Designing a minibinder for PqqD

The target is the pyrroloquinoline quinone biosynthesis peptide chaperone PqqD from Chthoniobacterales.

Target sequence: MPNTEINPQSRPALAPKVRLQTDQVTGKTVLLYPEGLLQLNSTAQAVVSRCDGKISVDDILCSLGEEYEVGVETLRSDVSEIFSELHQRRLLVFNL

Starting binder sequence: NKKLSEDELTEEEIRIVLEAFKKNISMSEEQVKSFSAQMLMSILEWMIEELEEEGNEELEEIYREALREFRELRAAQ

This is the structural model for those sequences.
Amino acid sequence: MPNTEINPQSRPALAPKVRLQTDQVTGKTVLLYPEGLLQLNSTAQAVVSRCDGKISVDDILCSLGEEYEVGVETLRSDVSEIFSELHQRRLLVFNL
Amino acid sequence: NKKLSEDELTEEEIRIVLEAFKKNISMSEEQVKSFSAQMLMSILEWMIEELEEEGNEELEEIYREALREFRELRAAQ
Repeated sequence: MPNTEINPQSRPALAPKVRLQTDQVTGKTVLLYPEGLLQLNSTAQAVVSRCDGKISVDDILCSLGEEYEVGVETLRSDVSEIFSELHQRRLLVFNL
Repeated sequence: NKKLSEDELTEEEIRIVLEAFKKNISMSEEQVKSFSAQMLMSILEWMIEELEEEGNEELEEIYREALREFRELRAAQ
């Protein structure tokens, strides 16, 4: 499922009242918000932890490619799906 | 790290958390069991802060009671 609505130059950040929380005992990570929580898999955790409102979608892809030693094109589909889902749930905002 | 399984939750602790979360979020017993006690307390504290800011006094009090009971059970072990 392609998602071409998210500008690769935009800088994603957690939406207001959304908090990233990691269980220091188990390593599991969730997004907390007033209506509930969403548990993140390891890929989503890596993506969201880089969503500081200061670097772009493209920068995040490059950073992930470097850290996990994979080609950016390998990551693009999975990362795009993560951004699209979290955008639709209003858990991330994408600022220019 | 090697102590991930030592923070085992009791059935009463699980029930307390599930009863509170059931009021405004959907979470299975399996999901609750997958978190440490520390994480569950952090989630309860977070929900209390958010509900307080929103002025939802009824849910806020439910979460505060759940957190109090959870802490008492942990302290009694």

All structures and outcomes here are computed predictions, not laboratory measurements.

With the starting binder as the template, how would you rate Met39Thr for predicted affinity: positive, negative or null?

Result: Negative, most likely. Met39, in the binder's third helix, lies across the target's Gln21, Thr22, Asp23 and Val30. Threonine adds a hydrogen bond to Asp23 but touches none of the other three, suggesting that one polar bond cannot make up for the lost reach. Methionine stays.

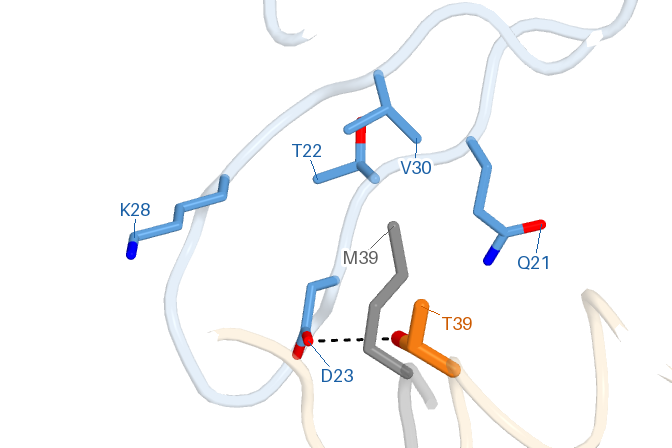
Met39Thr beside target Gln21, Thr22, Asp23, Lys28 and Val30, with the old side chain gray, the new one orange and target residues blue. Each close-up shows one of several predicted models, with close polar atoms joined by dashes; the text goes by what most predictions agree on, which may be fewer bonds.

Relative to the template, would Trp46Tyr be expected to raise or lower binding?

Result: Raise it, most likely by a large margin. Trp46, also in the third helix, rests on the target's Arg19 and Leu32. Tyrosine keeps both contacts, adds Tyr33 and Pro34, and hydrogen bonds to the backbone of Lys17 and Tyr33. A smaller ring tipped with a hydroxyl seems to suit this mix of nonpolar surface and available backbone. Nearby, binder Glu49 gains a salt bridge to target Arg19 and binder Glu50 meets target Lys17, although Met39 leaves target Val30. This mutant becomes the template.

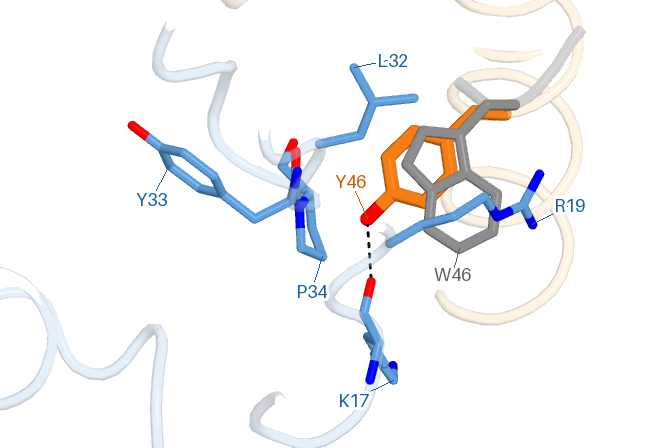
Trp46Tyr among target Lys17, Arg19, Leu32, Tyr33 and Pro34.

Would Glu49Lys/Glu50Pro be a step backward for this binder?

Result: Yes, predicted binding worsens. These third-helix glutamates form salt bridges with the target's Arg19 and Lys17, respectively. Lys49 finds no lasting partner, and Pro50 touches target Pro34 instead of Lys17. Lost charge pairing and proline's tendency to disrupt helices are both plausible causes, but this mutant cannot separate them.

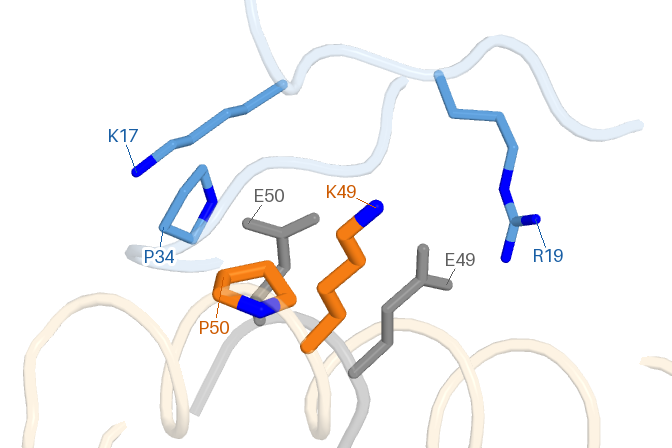
Glu49Lys/Glu50Pro near target Lys17, Arg19 and Pro34.

Should the Phe35Tyr mutant be expected to bind worse than the template?

Result: No, it should bind about as well in the model. Phe35 sits in a binder loop, against the target's Lys28 and Val30. Tyrosine preserves those contacts, reaches Leu37 and hydrogen bonds to Gln39. The additions bring no clear benefit, perhaps because the hydroxyl gives up bonds to water in exchange. The template keeps phenylalanine.

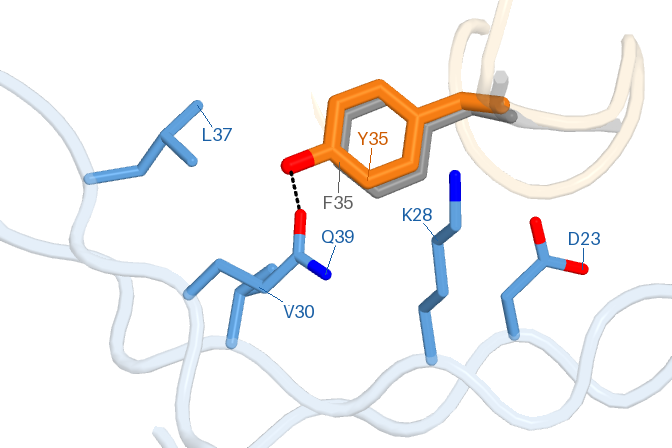
Phe35Tyr with target Asp23, Lys28, Val30, Leu37 and Gln39.

Up, down or flat: how does Ser34Ala/Tyr46His affect predicted binding?

Result: Sharply down. In the template, Ser34 of the second helix touches target Lys28, while Tyr46 hydrogen bonds to the target's backbone. The mutant cannot be placed reliably on the target, so its contacts are unknown. Histidine may be too short to stand in for tyrosine, though the alanine could also contribute.

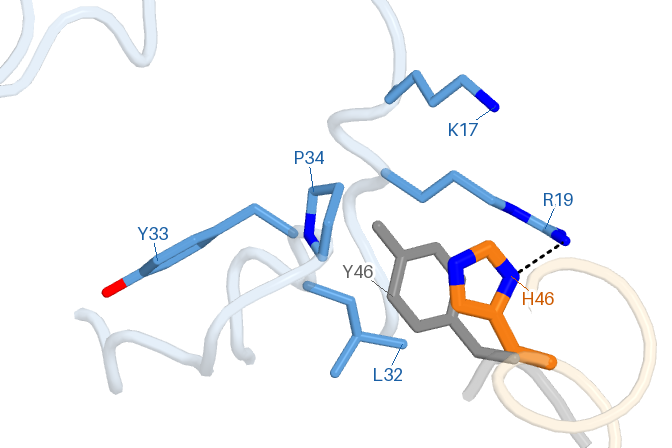
Tyr46His with target Lys17, Arg19, Leu32, Tyr33 and Pro34.

What does Leu4Val/Asn24Leu do to the modelled interaction?

Result: It loosens the interaction. Both positions lie in binder loops. Residue 4 has no stable contact with the target before or after, and residue 24 only grazes target Pro34 and Glu35 either way. Binder Ile25 loses touch with Glu35, but the contacts offer little explanation for the decline.

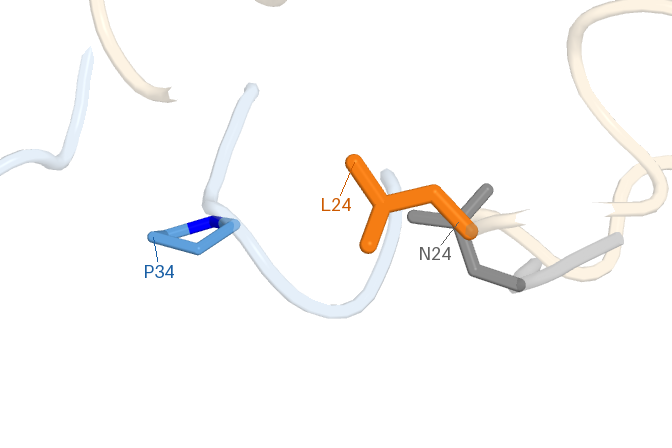
Asn24Leu near target Pro34.

Is Glu50Pro on its own positive, negative or null for predicted affinity?

Result: Negative, most likely. Binder residue 50 again trades its salt bridge with target Lys17 for contact with Pro34. Binder Glu53 takes over the pairing with Lys17, but Glu49 loses its bridge to Arg19. Proline lacks both the charge and the backbone NH that supports a helix, so it may disturb its neighbors too. It is enough to cause a decline without Glu49Lys.

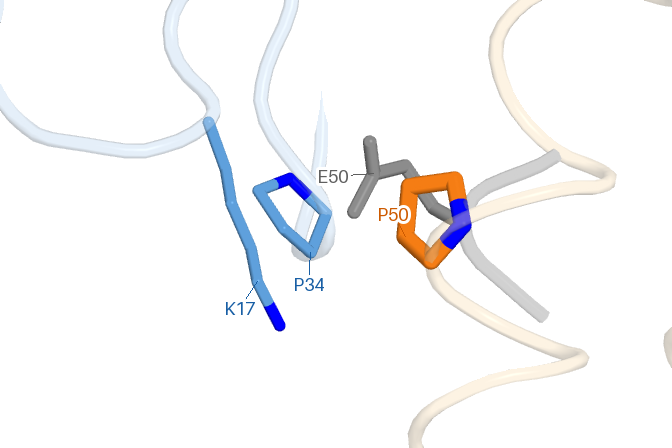
Glu50Pro beside target Lys17 and Pro34.

Would you expect Ile25Arg/Met39His to raise or lower binding?

Result: Lower it, most likely by a lot. The template's loop residue Ile25 lies against target Glu35 and Gly36, and Met39 covers target residues Gln21 to Asp23. With more polar side chains at both positions, the prediction finds no dependable bound arrangement. Lost nonpolar packing is a reasonable guess, but neither replacement can be singled out.

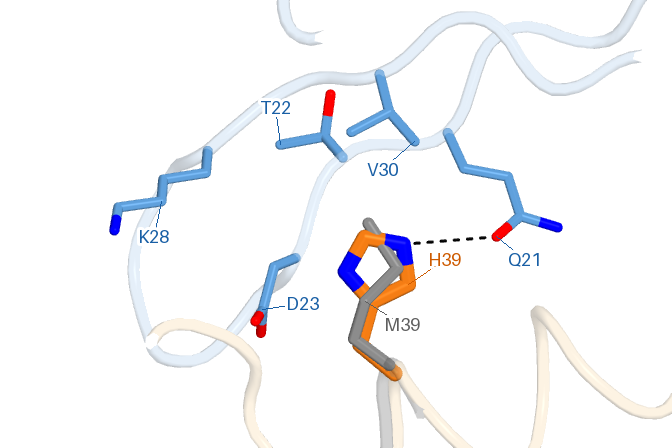
Met39His with target Gln21, Thr22, Asp23, Lys28 and Val30.

Would Ile25Tyr/Ile43Leu set the design back?

Result: Yes, computed binding weakens. Tyr25 gives up isoleucine's contacts with target Glu35 and Gly36 and settles on nothing else. In the third helix, Leu43 retains isoleucine's contact with target Leu32 and adds Leu37. That pattern hints that the bulky ring fits poorly at 25, though leucine's own effect is unknown.

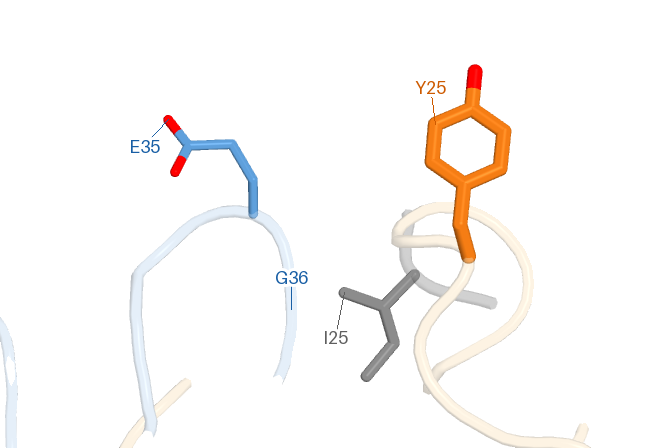
Ile25Tyr near target Glu35 and Gly36.

Is the Glu49Asp mutant predicted to bind worse than the template?

Result: No, about the same. Aspartate keeps the negative charge but is one carbon shorter, and it no longer holds the salt bridge to target Arg19. That particular bridge therefore appears dispensable, as ion pairs exposed to water often are. Glutamate is retained.

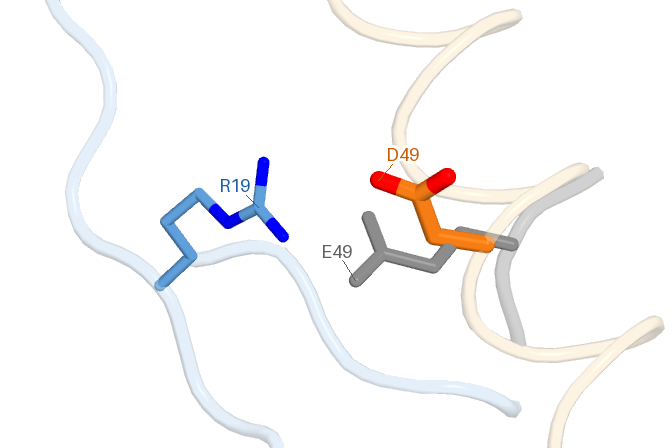
Glu49Asp near target Arg19.

Does Met39Tyr send predicted binding up or down, or leave it flat?

Result: Flat. Tyrosine keeps methionine's contacts with target Gln21 and Asp23, exchanges Thr22 for Val30, and hydrogen bonds to Gln21. Elsewhere, binder Phe35 reaches target Asp23 and binder Met47 reaches Pro34. Taken with the threonine mutant, this suggests that position 39 needs enough length to span this strand surface, which either a chain or a ring can supply. The template keeps methionine.

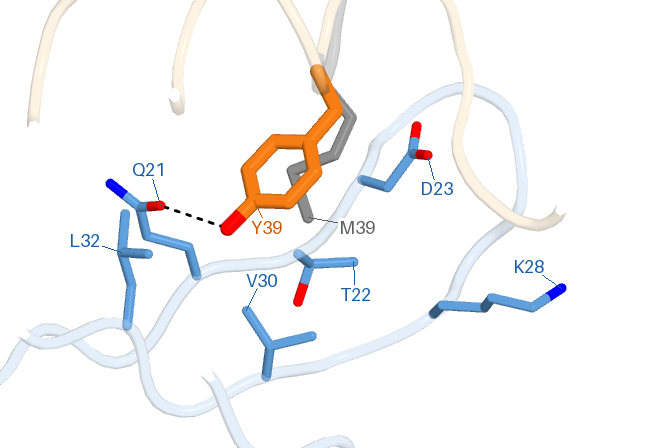
Met39Tyr with target Gln21, Thr22, Asp23, Lys28, Val30 and Leu32.

What is Met27Trp/Tyr46Met predicted to do to the interaction?

Result: It loosens the interaction greatly. In its binder loop, Trp27 extends methionine's contact with target Leu37 to include Leu32 and Gly36. Met46 still lies on target Arg19 and Leu32, but loses Tyr33, Pro34 and the backbone hydrogen bonds, and the Glu49 salt bridge also disappears. Removing tyrosine is the likelier cause, although the bulky tryptophan may share the blame.

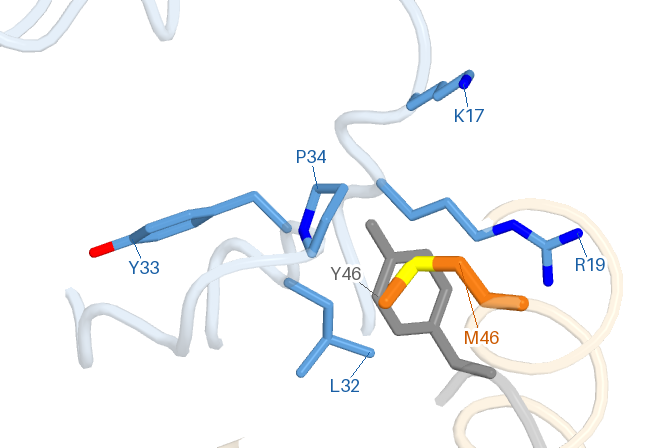
Tyr46Met among target Lys17, Arg19, Leu32, Tyr33 and Pro34.

How would you rate Tyr46Trp/Met47Val for predicted affinity?

Result: Strongly negative, most likely. Tryptophan contacts target Arg19, Leu32 and Tyr33, but misses Pro34 and makes neither backbone hydrogen bond. Next door in the helix, valine loses the faint contact that Met47 has with target Tyr33 and Pro34. Since Trp46Tyr alone gives a large predicted gain, its reversal probably explains much of this drop.

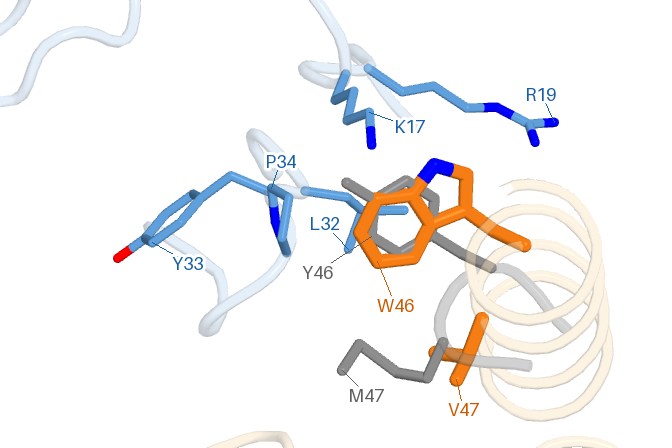
Tyr46Trp/Met47Val with target Lys17, Arg19, Leu32, Tyr33 and Pro34.

Would Glu50Asp be expected to raise or lower binding relative to the template?

Result: Neither; it would likely leave binding unchanged. Aspartate maintains the salt bridge to target Lys17, with its packing shifted from that lysine to Pro34. Unlike proline, it preserves both the charge and an ordinary backbone, which may be why it is tolerated. Glu50 remains in the template.

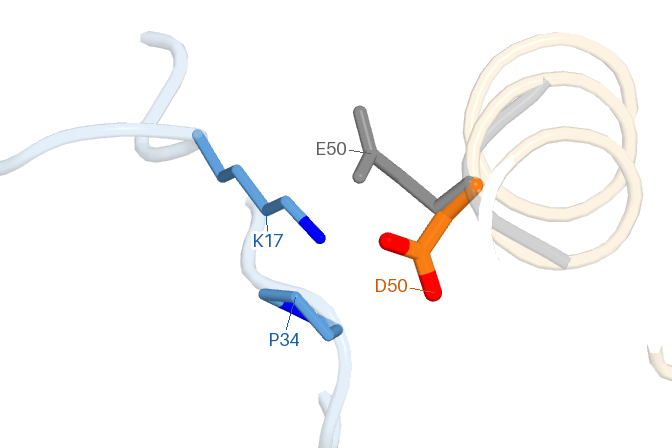
Glu50Asp beside target Lys17 and Pro34.

Would Phe35Gln/Met47Ile be a step backward?

Result: Yes, a long one in the model. Gln35 abandons the ring's contacts with target Lys28 and Val30 and merely brushes Asp23, while binder Ser34 also leaves Lys28. Ile47 loses methionine's light touch on target Tyr33 and Pro34. Because tyrosine is tolerated at 35, the missing aromatic ring is a plausible cause, but isoleucine may matter as well.

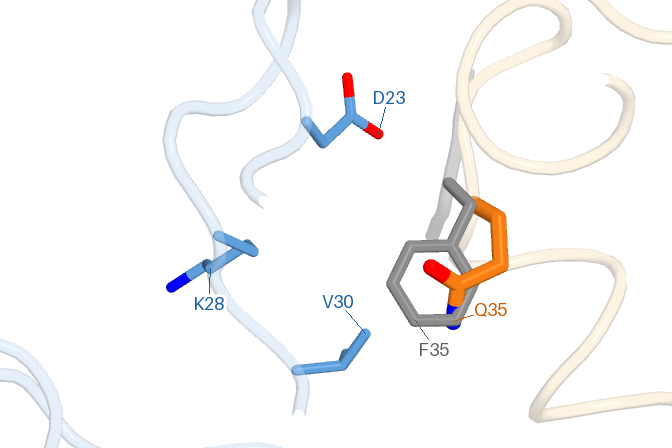
Phe35Gln near target Asp23, Lys28 and Val30.

Should we expect the Asn24Glu mutant to bind worse than the template?

Result: Yes, it is predicted to be worse. Like asparagine, glutamate only skims target Pro34 and Glu35, and binder Ile25 again loses its contact with Glu35. Charge repulsion is possible, but the earlier mutant carrying neutral leucine here also declines. Asparagine may instead help shape the binder's loop; the contacts do not settle it.

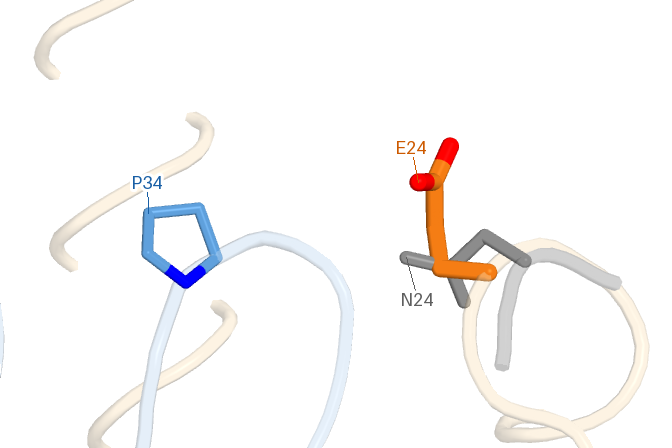
Asn24Glu near target Pro34.

Up, down or flat: where does Glu49Pro/Glu53Lys take predicted binding?

Result: Down. Pro49 loses the salt bridge to target Arg19, and Lys53, further along the helix, loses glutamate's slight contact with target Lys17. Binder Glu50 also stops packing against Lys17. New contacts elsewhere, including a hydrogen bond from binder Ser42 to target Gln21, do not compensate. As Asp49 sheds the same bridge without penalty, helix distortion or a positive charge near Lys17 seems the better explanation.

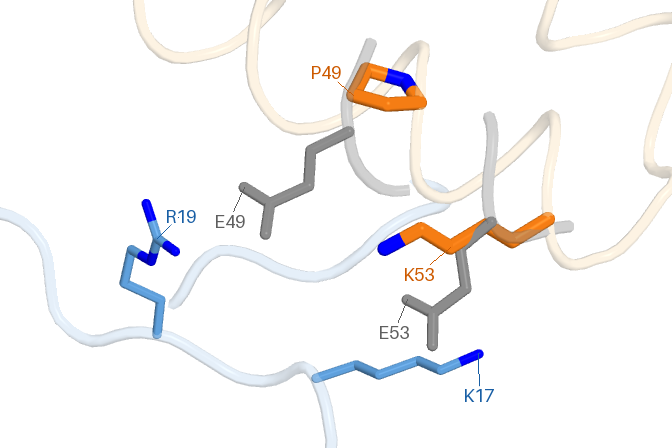
Glu49Pro/Glu53Lys near target Lys17 and Arg19.

What does Ser36Ile/Tyr46Phe do to the computed interaction?

Result: It loosens the interaction severely, leaving no trustworthy model of the complex. The template's loop residue Ser36 hydrogen bonds to target Asp23 through both backbone and side chain, and touches Val25. Each replacement removes a hydroxyl from a hydrogen-bonding position, so either or both could be responsible.

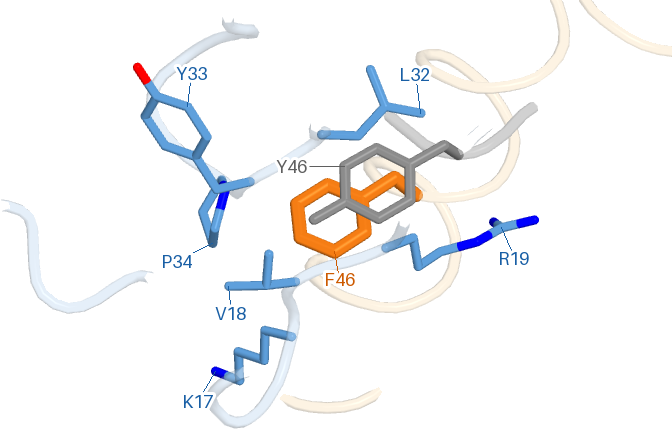
Tyr46Phe with target Lys17, Val18, Arg19, Leu32, Tyr33 and Pro34.

Is Phe35Tyr/Met47Phe positive, negative or null for predicted affinity?

Result: Positive, most likely. Tyr35 keeps the contacts with target Lys28 and Val30 and hydrogen bonds to Gln39. Where Met47 only grazes the target, Phe47 settles against Pro34 and Gly36, a loop proline and a neighboring glycine that offer a good surface for a flat ring. Binder Met39 regains target Val30, while Ile25 loses Glu35, so that contact is apparently not essential. Phe35Tyr alone makes little difference, which points to Phe47 or the combination as the source of the gain. This mutant becomes the template.

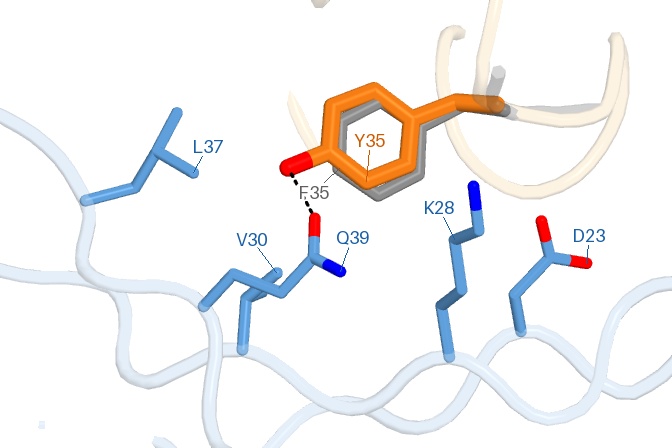
Phe35Tyr with target Asp23, Lys28, Val30, Leu37 and Gln39.

The best design overall carries Phe35Tyr/Trp46Tyr/Met47Phe. Its interface is modelled with confidence, and it is predicted to bind far better than the starting binder.

Final binder sequence: NKKLSEDELTEEEIRIVLEAFKKNISMSEEQVKSYSAQMLMSILEYFIEELEEEGNEELEEIYREALREFRELRAAQ

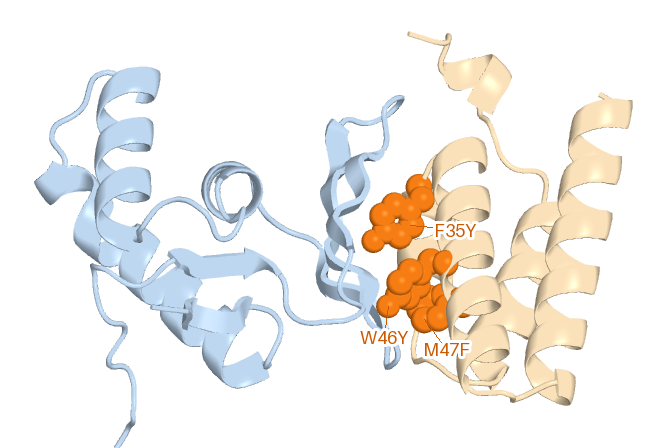
The whole final complex, with the target pale blue, the binder pale orange and the side chains that differ from the start as orange spheres.

For this target, the predictions most clearly favor tyrosine at binder position 46, where it packs on target Arg19, Leu32 and Tyr33 and hydrogen bonds to the backbone of Lys17. They also favor an aromatic ring at 35 over target Lys28 and Val30, a long side chain such as methionine or tyrosine at 39 across Gln21 to Asp23, and, alongside Tyr35, phenylalanine at 47 against Pro34 and Gly36. The best model retains binder Ser36 bonded to target Asp23, with nonpolar Ile25, Met27 and Ile43 on target Gly36, Leu37 and Leu32, respectively, though none of these four is tested alone. Acidic residues at 49, 50 and 53 complement the target's Arg19 and Lys17, and aspartate serves about as well as glutamate at 49 or 50.

The predictions argue against replacing Tyr46, shortening residue 39 to threonine, exchanging Asn24 for glutamate, or putting proline into this stretch of the third helix. With less certainty, because they occur only in double mutants, they also disfavor lysine at 49 or 53, arginine or tyrosine at 25, and loss of the ring at 35.